Client: The target is an N-acetylmuramoyl-L-alanine amidase from Pricia sp., possibly just one domain: MKHQINIPLIGGNALVRPSYLVIHAMAEYIRITEEGSKWFRDKKKANIPPRDYHAAEWLKLRRLSAHKLFAPNGVVISCRNLNMQAWHAAEFNPKAVGFEYLVEGAWDYFSFLTKIKEEWVTPAQYKSGLIECRKVLHPHMAPVRHSDIAPDRKYDPGDGFPWKEFLTDLNLV

The starting binder is a nanobody, numbered sequentially along its chain: QVQLVESGGGLVQAGGSLRLSCAASGFTKRIVGMAWYRQAPGKEREWVAAIFVPDGSIKYADSVKGRFTISRDNAKNTVYLQMNSLKPEDTAVYYCYVYQGLDYWGQGTQVTVSA

The predicted pose of the binder on its target:
């Protein structure tokens, strides 16, 4: 793992004995439509951050968070202490650690949904993500896809995430 | 080898009840959860209910909330779906699904609700 970055994000109270590790995906760089660009400028007037920081800054503006983000080049972005809640999974927040894998490139919502159906996880982020998952998982916890716990509303991390290989490498199948 | 065996389907009049069962066997690692899906003719398969093992969390699709109840017997590794106040719209093949890493599906059991 080349290096780690800390970008503090907001969240909730203590996270005590979580039962889940929720795997998410989001765009590395969120492409805002013209309508969305106007909304963004009206709410926040900020320079476009460097690519490694964009996803975290987007979460910050949305008042969302995850515990860690995994960049396509393998950089680990730590956003919340693992003993504190992050805002990533609604009613699962008080019982789950949240890990976000960043989909390389710039995507709007619909192109993002198409992209995650195909292979997108880089070897570097897979390796760094696996290392961090091994540090977090205890025997009483289970990794789940965000789409598993919100099957009517969420599609991430998508069929492009190598879920079978991931669970095999974690010795869970 | 992994087996999922559904039972309890059948023909029932609207307003009636059915209880579906799914017995899961052959898993060498702890399962993460179990769920029911259904597929009506000409429609895509849709999620109905899920129960997750780590903390017992339960979720329902809006269309069945208040009418259906999912439960699990840990000793037998069996999941149930109690379906009350059945409507013709509930007519479908109901599939058992297990979250284990590989997505395992049963062969389905037919539920038919007559007006």
């Amino acid at each position: 793992m080349k290096h780690q970055i800390n970008i503090p994000l907001i969240g909730g109270n203590a996270l005590v004995r979580p039962s889940y590790l929720v795997i998410h995906a989001m765009a590395e760089y969120i492409r805002i439509t013209e309508e969305g660009s106007k909304w963004f400028r009206d709410k926040k007037k900020a320079n476009i951050p460097p690519r490694d920081y964009h996803a975290a800054e987007w979460l910050k503006l949305r008042r969302l968070s995850a515990h860690k983000l995994f960049a396509p080049n393998g950089v680990v972005i730590s956003c919340r202490n693992l003993n504190m809640q992050a805002w990533h999974a609604a009613e699962f927040n008080p019982k789950a650690v949240g890990f976000e894998y960043l989909v390389e490139g710039a995507w709007d919502y619909f192109s993002f949904l198409t992209k995650i159906k195909e292979e997108w996880v880089t070897p570097a982020q897979y390796k760094s993500g696996l290392i961090e998952c091994r540090k977090v998982l205890h025997p009483h916890m289970a990794p789940v896809r965000h789409s598993d716990i919100a099957p009517d509303r969420k599609y991430d991390p998508g069929d492009g995430f190598p879920w079978k290989e991931f669970l095999t490498d974690l010795n869970l199948v | 080898q992994v087996q999922l065996v559904e039972s309890g389907g059948g023909l029932v009049q609207a307003g009636g009840s059915l209880r579906l069962s799914c017995a899961a066997s052959g898993f060498t690692k702890r399962i993460v959860g179990m769920a029911w899906y259904r597929q009506a003719p000409g429609k895509e398969r849709e999620w109905v209910a899920a129960i997750f093992v780590p903390d017992g969390s339960i979720k329902y699709a809006d269309s069945v909330k208040g009418r259906f109840t999912i439960s699990r017997d840990n000793a037998k590794n069996t999941v149930y779906l109690q379906m009350n106040s059945l409507k013709p719209e509930d007519t479908a093949v109901y599939y058992c699904y297990v979250y284990q890493g590989l997505d395992y599906w049963g062969q389905g059991t037919q539920v038919t609700v007559s007006a």

What is the site like?

Consultant: The binder's CDR2 meets target residues Ser19, Tyr20, Phe92, Lys95 and Ile149. CDR1 lies by the target's Ala142 and C-terminal end, and CDR3 by Arg145, Asp148 and Lys164. All structures and binding changes here are computed, not measured. Each trial modifies the best design so far, the incumbent, and is judged against it.

Client: Gain, loss or no change from Lys29Trp+Arg30Tyr+Leu102Trp?

Consultant: A predicted loss. In CDR1, Lys29 rests against the target's Leu172 and Val173, whereas tryptophan only grazes Leu172. Position 30 makes marginal contact either way, and Trp102 in CDR3 keeps leucine's contact with target Lys164. The aromatic bulk seems to buy nothing, though no single mutation can be blamed.

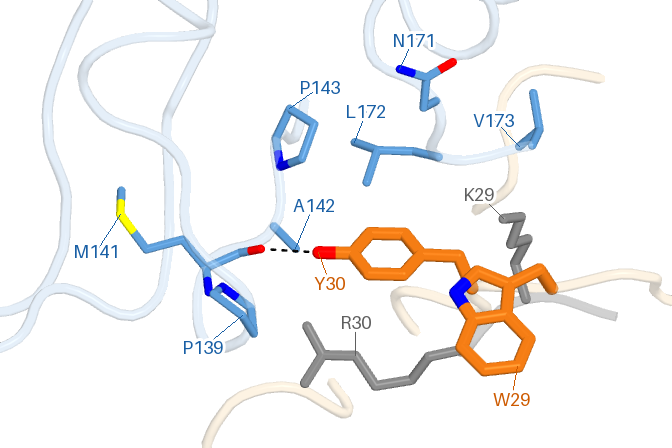
Lys29Trp and Arg30Tyr near target Ala142, Leu172 and Val173, with old side chains gray, new ones orange and target residues blue. Here and below, any dashes link polar atoms that lie close in one sampled model; the discussion ignores those that don't recur across predictions.

Client: What's the likely effect of Gly101Phe?

Consultant: Likely no real change. This CDR3 glycine only brushes the target, while the ring lies against its Val173. The binder's Gln100 gains a hydrogen bond to the target backbone, and Leu102 trades Lys164 for Arg145 and Trp163. The changes may cancel, and the incumbent stays.

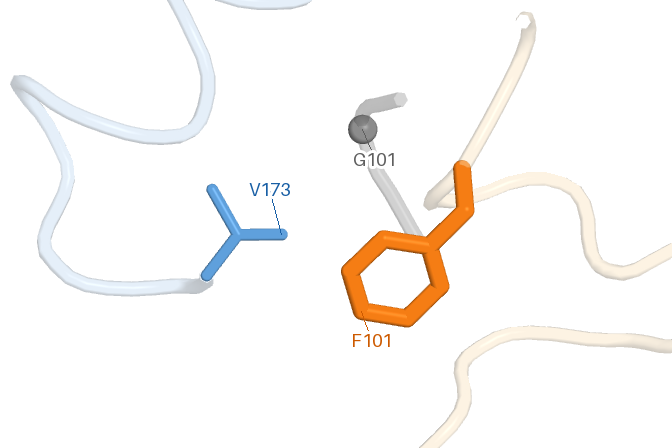
Gly101Phe beside target Val173, with the old binder laid onto the new pose.

Client: Explain what Val32Tyr+Pro54Val+Asp55Met does to binding.

Consultant: It severely impairs predicted binding, leaving no reliable pose. In the incumbent, Val32 touches target Ala142, Pro54 rests on Ser19 and Tyr20, and Asp55 hydrogen-bonds to Tyr20 and forms a salt bridge with Lys95. Methionine cannot replace those polar bonds, and tyrosine may crowd position 32, but the effects are inseparable.

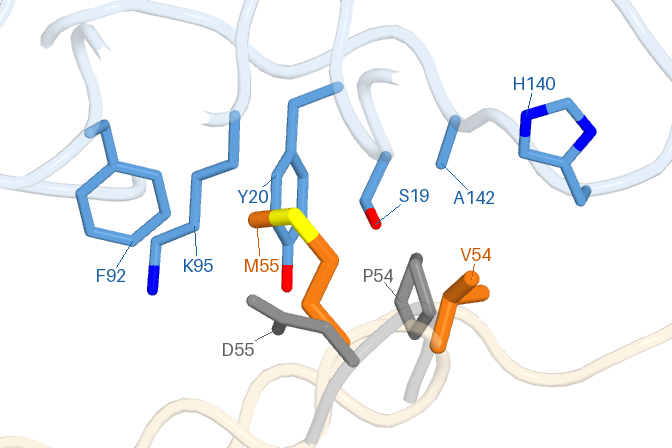
Asp55Met and Pro54Val laid onto the earlier pose, near target Ser19, Tyr20 and Lys95.

Client: Describe the change in predicted affinity from Gly101Tyr.

Consultant: Predicted affinity falls. Tyrosine presses against target Leu167 and Val173, which glycine hardly reaches, and the binder's Tyr99 gains a hydrogen bond to the Pro143 backbone. The contacts don't explain the loss. Since phenylalanine is tolerated, the hydroxyl may be poorly accommodated.

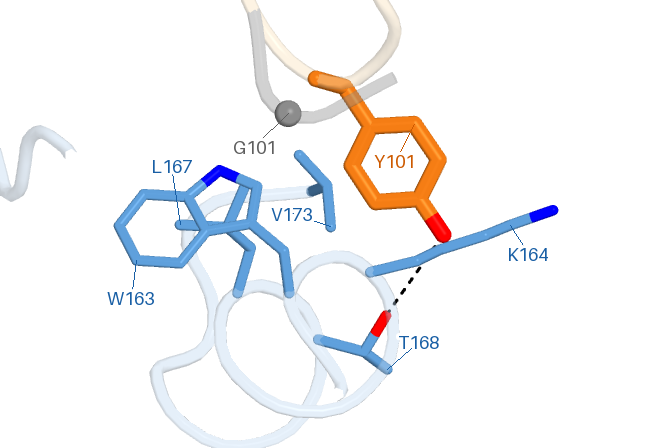
Gly101Tyr among target Trp163, Leu167 and Val173.

Client: Is binding diminished in the Leu102Gln variant?

Consultant: Yes, it is predicted to be. Leucine lies against target Lys164, and glutamine nearly loses touch with it. Lysine's long hydrocarbon stem can serve as a nonpolar surface, which probably suits leucine better than an amide.

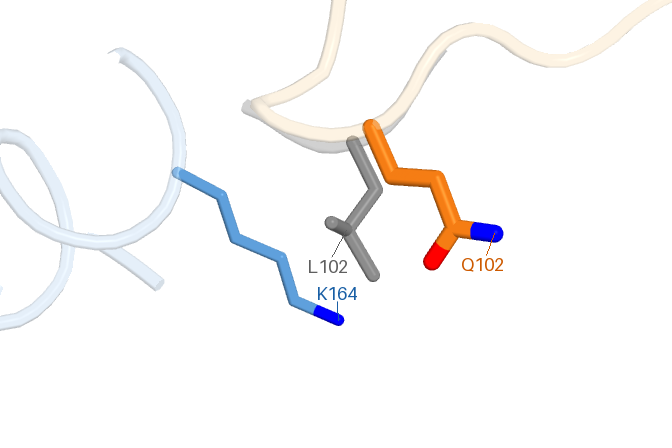
Leu102Gln beside target Lys164.

Client: Gain, loss or no change from Pro54Ser+Tyr99Glu+Asp103Glu?

Consultant: A large predicted loss, with no trustworthy pose. The incumbent has Pro54 against target Ser19 and Tyr20 and, in CDR3, Tyr99 against Asp148 and Asp103 paired with Arg145. Glu99 could bring negative charge up to Asp148, but that is only one possible cause.

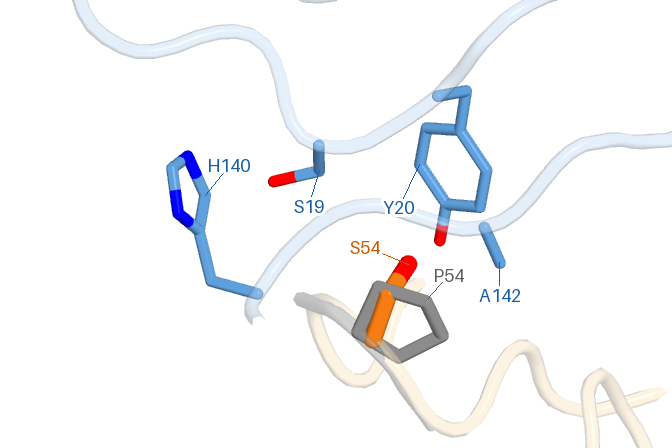
Pro54Ser laid onto the earlier pose, near target Ser19 and Tyr20.

Client: What's the likely effect of Lys29Ala+Val32Ile+Tyr99Asn?

Consultant: Likely a gain in binding, making this the new incumbent. Ala29 gives up lysine's contacts, Ile32 stays against target Ala142, and Asn99 hydrogen-bonds to Asp148 where tyrosine simply leaned on it. The binder's Asp55 and Gly101 gain backbone hydrogen bonds to Tyr20 and Trp163, respectively, while Phe52 leaves Tyr20. Better polar pairing may help, but the credit belongs to the set.

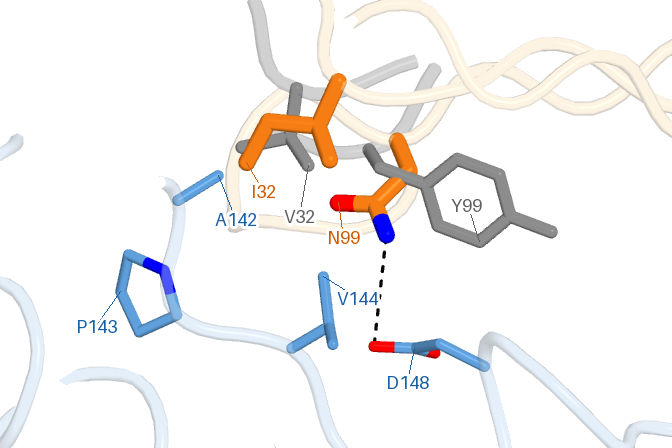
Val32Ile and Tyr99Asn near target Ala142 and Asp148.

Client: Explain what Asp103Tyr does to binding.

Consultant: It impairs predicted binding. Aspartate forms a salt bridge with target Arg145, though close to the like-charged Asp148. Tyrosine touches and hydrogen-bonds to both, and to Trp163. That looks richer, so the contacts offer no clear explanation; burying charged groups under a ring may be costly.

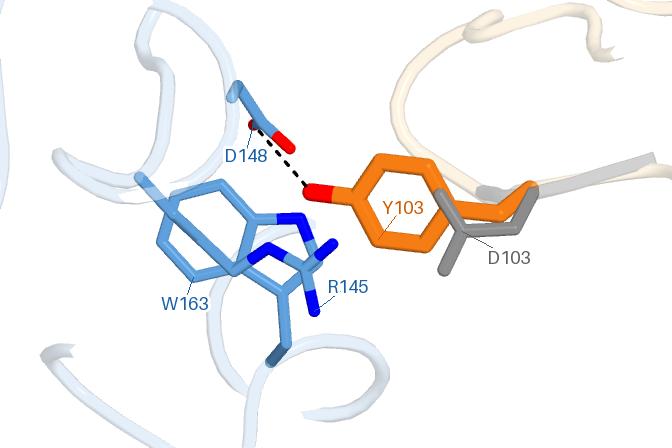
Asp103Tyr with target Arg145, Asp148 and Trp163.

Client: Describe the change in predicted affinity from Asp55Glu.

Consultant: Predicted affinity falls sharply. Aspartate holds target Tyr20 through side-chain and backbone hydrogen bonds and pairs with Lys95. Glutamate has only a hydrogen bond to Ser19. The charge is identical, so the extra methylene probably puts the carboxylate out of register.

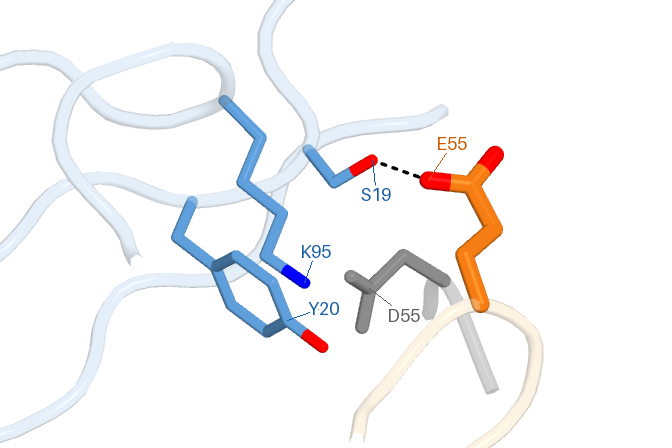
Asp55Glu near target Ser19, Tyr20 and Lys95.

Client: Is binding diminished in the Asp103Gly variant?

Consultant: No, predicted binding is about the same, and the incumbent stays. The salt bridge to target Arg145 disappears, but so does the repulsion from Asp148, and these may offset each other. The binder's Lys59 also ends up near the like-charged Arg153. Losing that bridge is therefore unlikely to explain tyrosine's result by itself.

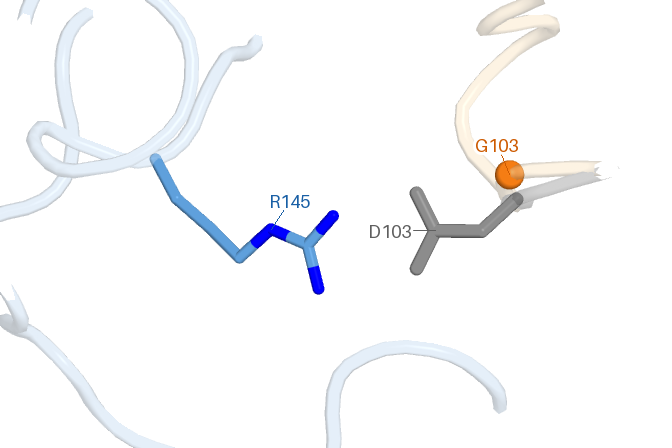
Asp103Gly beside target Arg145.

Client: Gain, loss or no change from Ile32Leu?

Consultant: A large predicted loss. Both isomers touch target Ala142, but with leucine the binder's Phe52 returns to Tyr20 and Asp55 loses its backbone hydrogen bond there. Valine and isoleucine both branch at the beta carbon, and that shape may help seat the neighbouring loop.

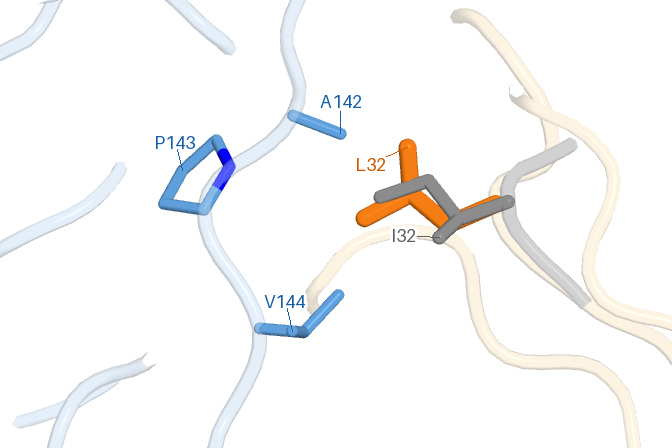
Ile32Leu near target Ala142, Pro143 and Val144.

Client: What's the likely effect of Arg30Met+Ser57Glu+Gly101Val?

Consultant: Likely a large loss in binding. Met30 settles on target Ala142, which arginine only skims. In CDR2, Glu57 turns serine's hydrogen bond with Lys95 into a salt bridge, but approaches the negative Glu91. Val101 touches Lys164 and Val173 yet loses glycine's backbone bond to Trp163, and Asp55's backbone bond goes too. Repulsion and lost bonds could each contribute.

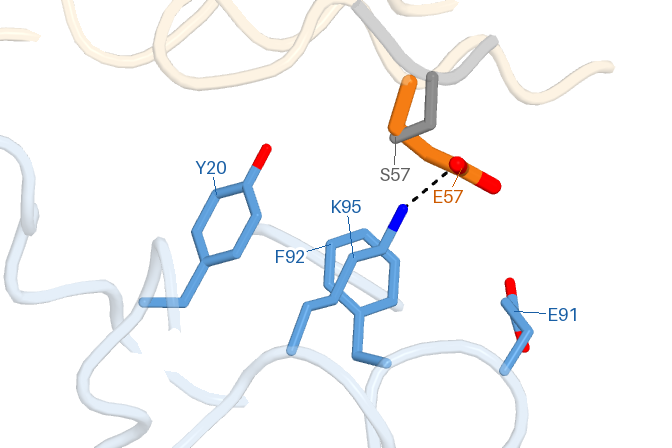
Ser57Glu among target Glu91, Phe92 and Lys95.

Client: Explain what Phe52Ile+Pro54Lys+Gly101Ser does to binding.

Consultant: It greatly impairs predicted binding, and no dependable pose emerges. In the incumbent, Phe52 spans target Phe92, Asp148 and Ile149, Pro54 rests on Tyr20, and Gly101 bonds to Trp163. Removing the ring or adding a charge beside Tyr20 could hurt, but this trial isolates neither.

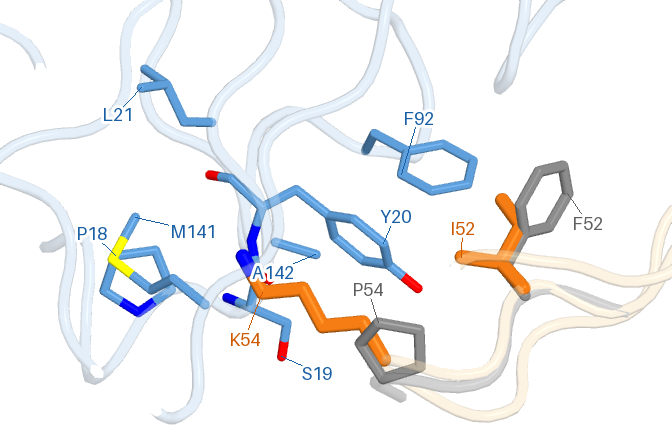
Phe52Ile and Pro54Lys laid onto the earlier pose, near target Tyr20, Phe92 and Ala142.

Client: Describe the change in predicted affinity from Pro54Leu.

Consultant: Predicted affinity rises, and this becomes the incumbent. Proline touches only target Tyr20, while leucine also reaches Ser19 and Ala142, plausibly filling the space between them with nonpolar surface. Valine, serine and lysine appear here only alongside other mutations, so their own effects are unknown.

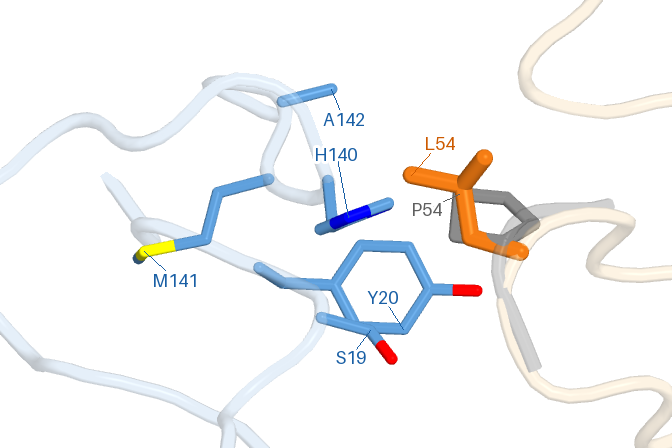
Pro54Leu among target Ser19, Tyr20 and Ala142.

Client: Is binding diminished in the Arg30Lys+Asp55Gly+Asn99Leu variant?

Consultant: Yes, greatly, in the prediction. In this incumbent, Arg30 hydrogen-bonds to the target backbone at Pro139 and Met141, and lysine holds no lasting contact. Gly55 forfeits the bonds to Tyr20 and Lys95. Leu99 rests on Asp148, which Asn99 now only grazes, and Leu54 loses Ala142 while gaining a backbone bond to Tyr20. Given the glutamate result, I suspect position 55, without proof.

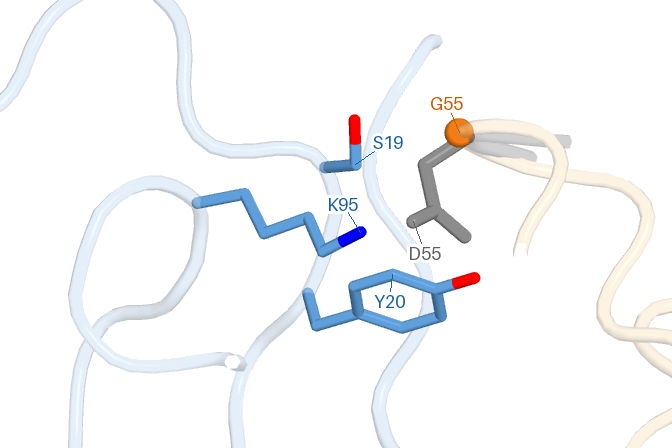
Asp55Gly near target Ser19, Tyr20 and Lys95.

Client: Gain, loss or no change from Phe52Leu?

Consultant: A large predicted loss. Leucine touches target Phe92 and Ile149 just as phenylalanine does, and Leu54 slips off Ser19. That hardly explains the size of the drop. Perhaps the broad ring fills this space better and supports CDR2, which would also fit the variant containing Ile52.

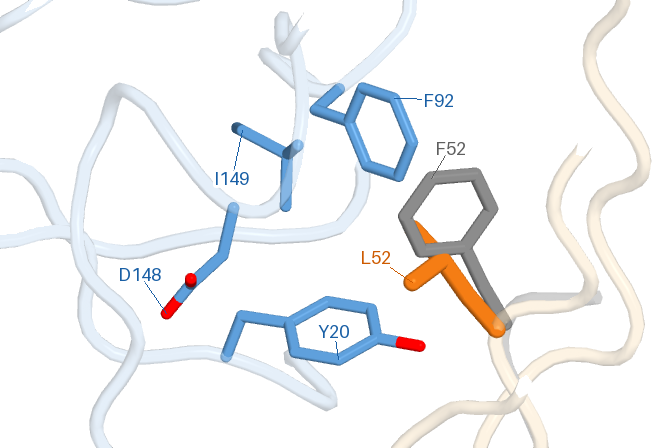
Phe52Leu among target Tyr20, Phe92 and Ile149.

Client: Which design comes out best overall?

Consultant: The one carrying Lys29Ala+Val32Ile+Pro54Leu+Tyr99Asn. It is predicted to bind better than the start, with a confidently modelled interface: QVQLVESGGGLVQAGGSLRLSCAASGFTARIIGMAWYRQAPGKEREWVAAIFVLDGSIKYADSVKGRFTISRDNAKNTVYLQMNSLKPEDTAVYYCYVNQGLDYWGQGTQVTVSA

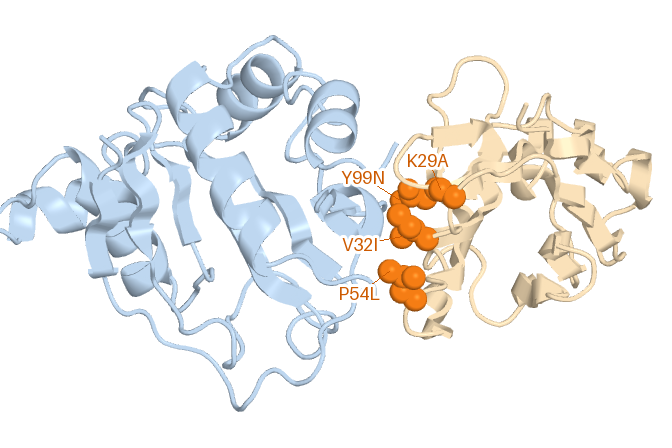
The final complex, with the target pale blue, the binder pale orange and side chains that differ from the start as orange spheres.

Client: So what does this target want from a binder?

Consultant: The predictions favor a closely fitted CDR2: aromatic Phe52 against the target's Phe92 and Ile149, nonpolar Leu54 across Ser19, Tyr20 and Ala142, and short, acidic Asp55 engaging Tyr20 and Lys95. They also favor beta-branched Ile32 against Ala142 and nonpolar Leu102 along Lys164.

Arg30, Ser57 and Gly101 supply hydrogen bonds in the final model. Framework Trp47 covers target Pro151 and Asp152, and Lys59 pairs with Glu91, though neither binder position is varied. Ala29 and Asn99 are supported only together with Ile32, and Asp103's salt bridge appears dispensable.

The predictions argue against tyrosine at 101 or 103, glutamine at 102 and, most strongly, the seemingly mild swaps Ile32Leu, Phe52Leu and Asp55Glu. At those three positions, exact shape and reach appear to matter as much as chemical class.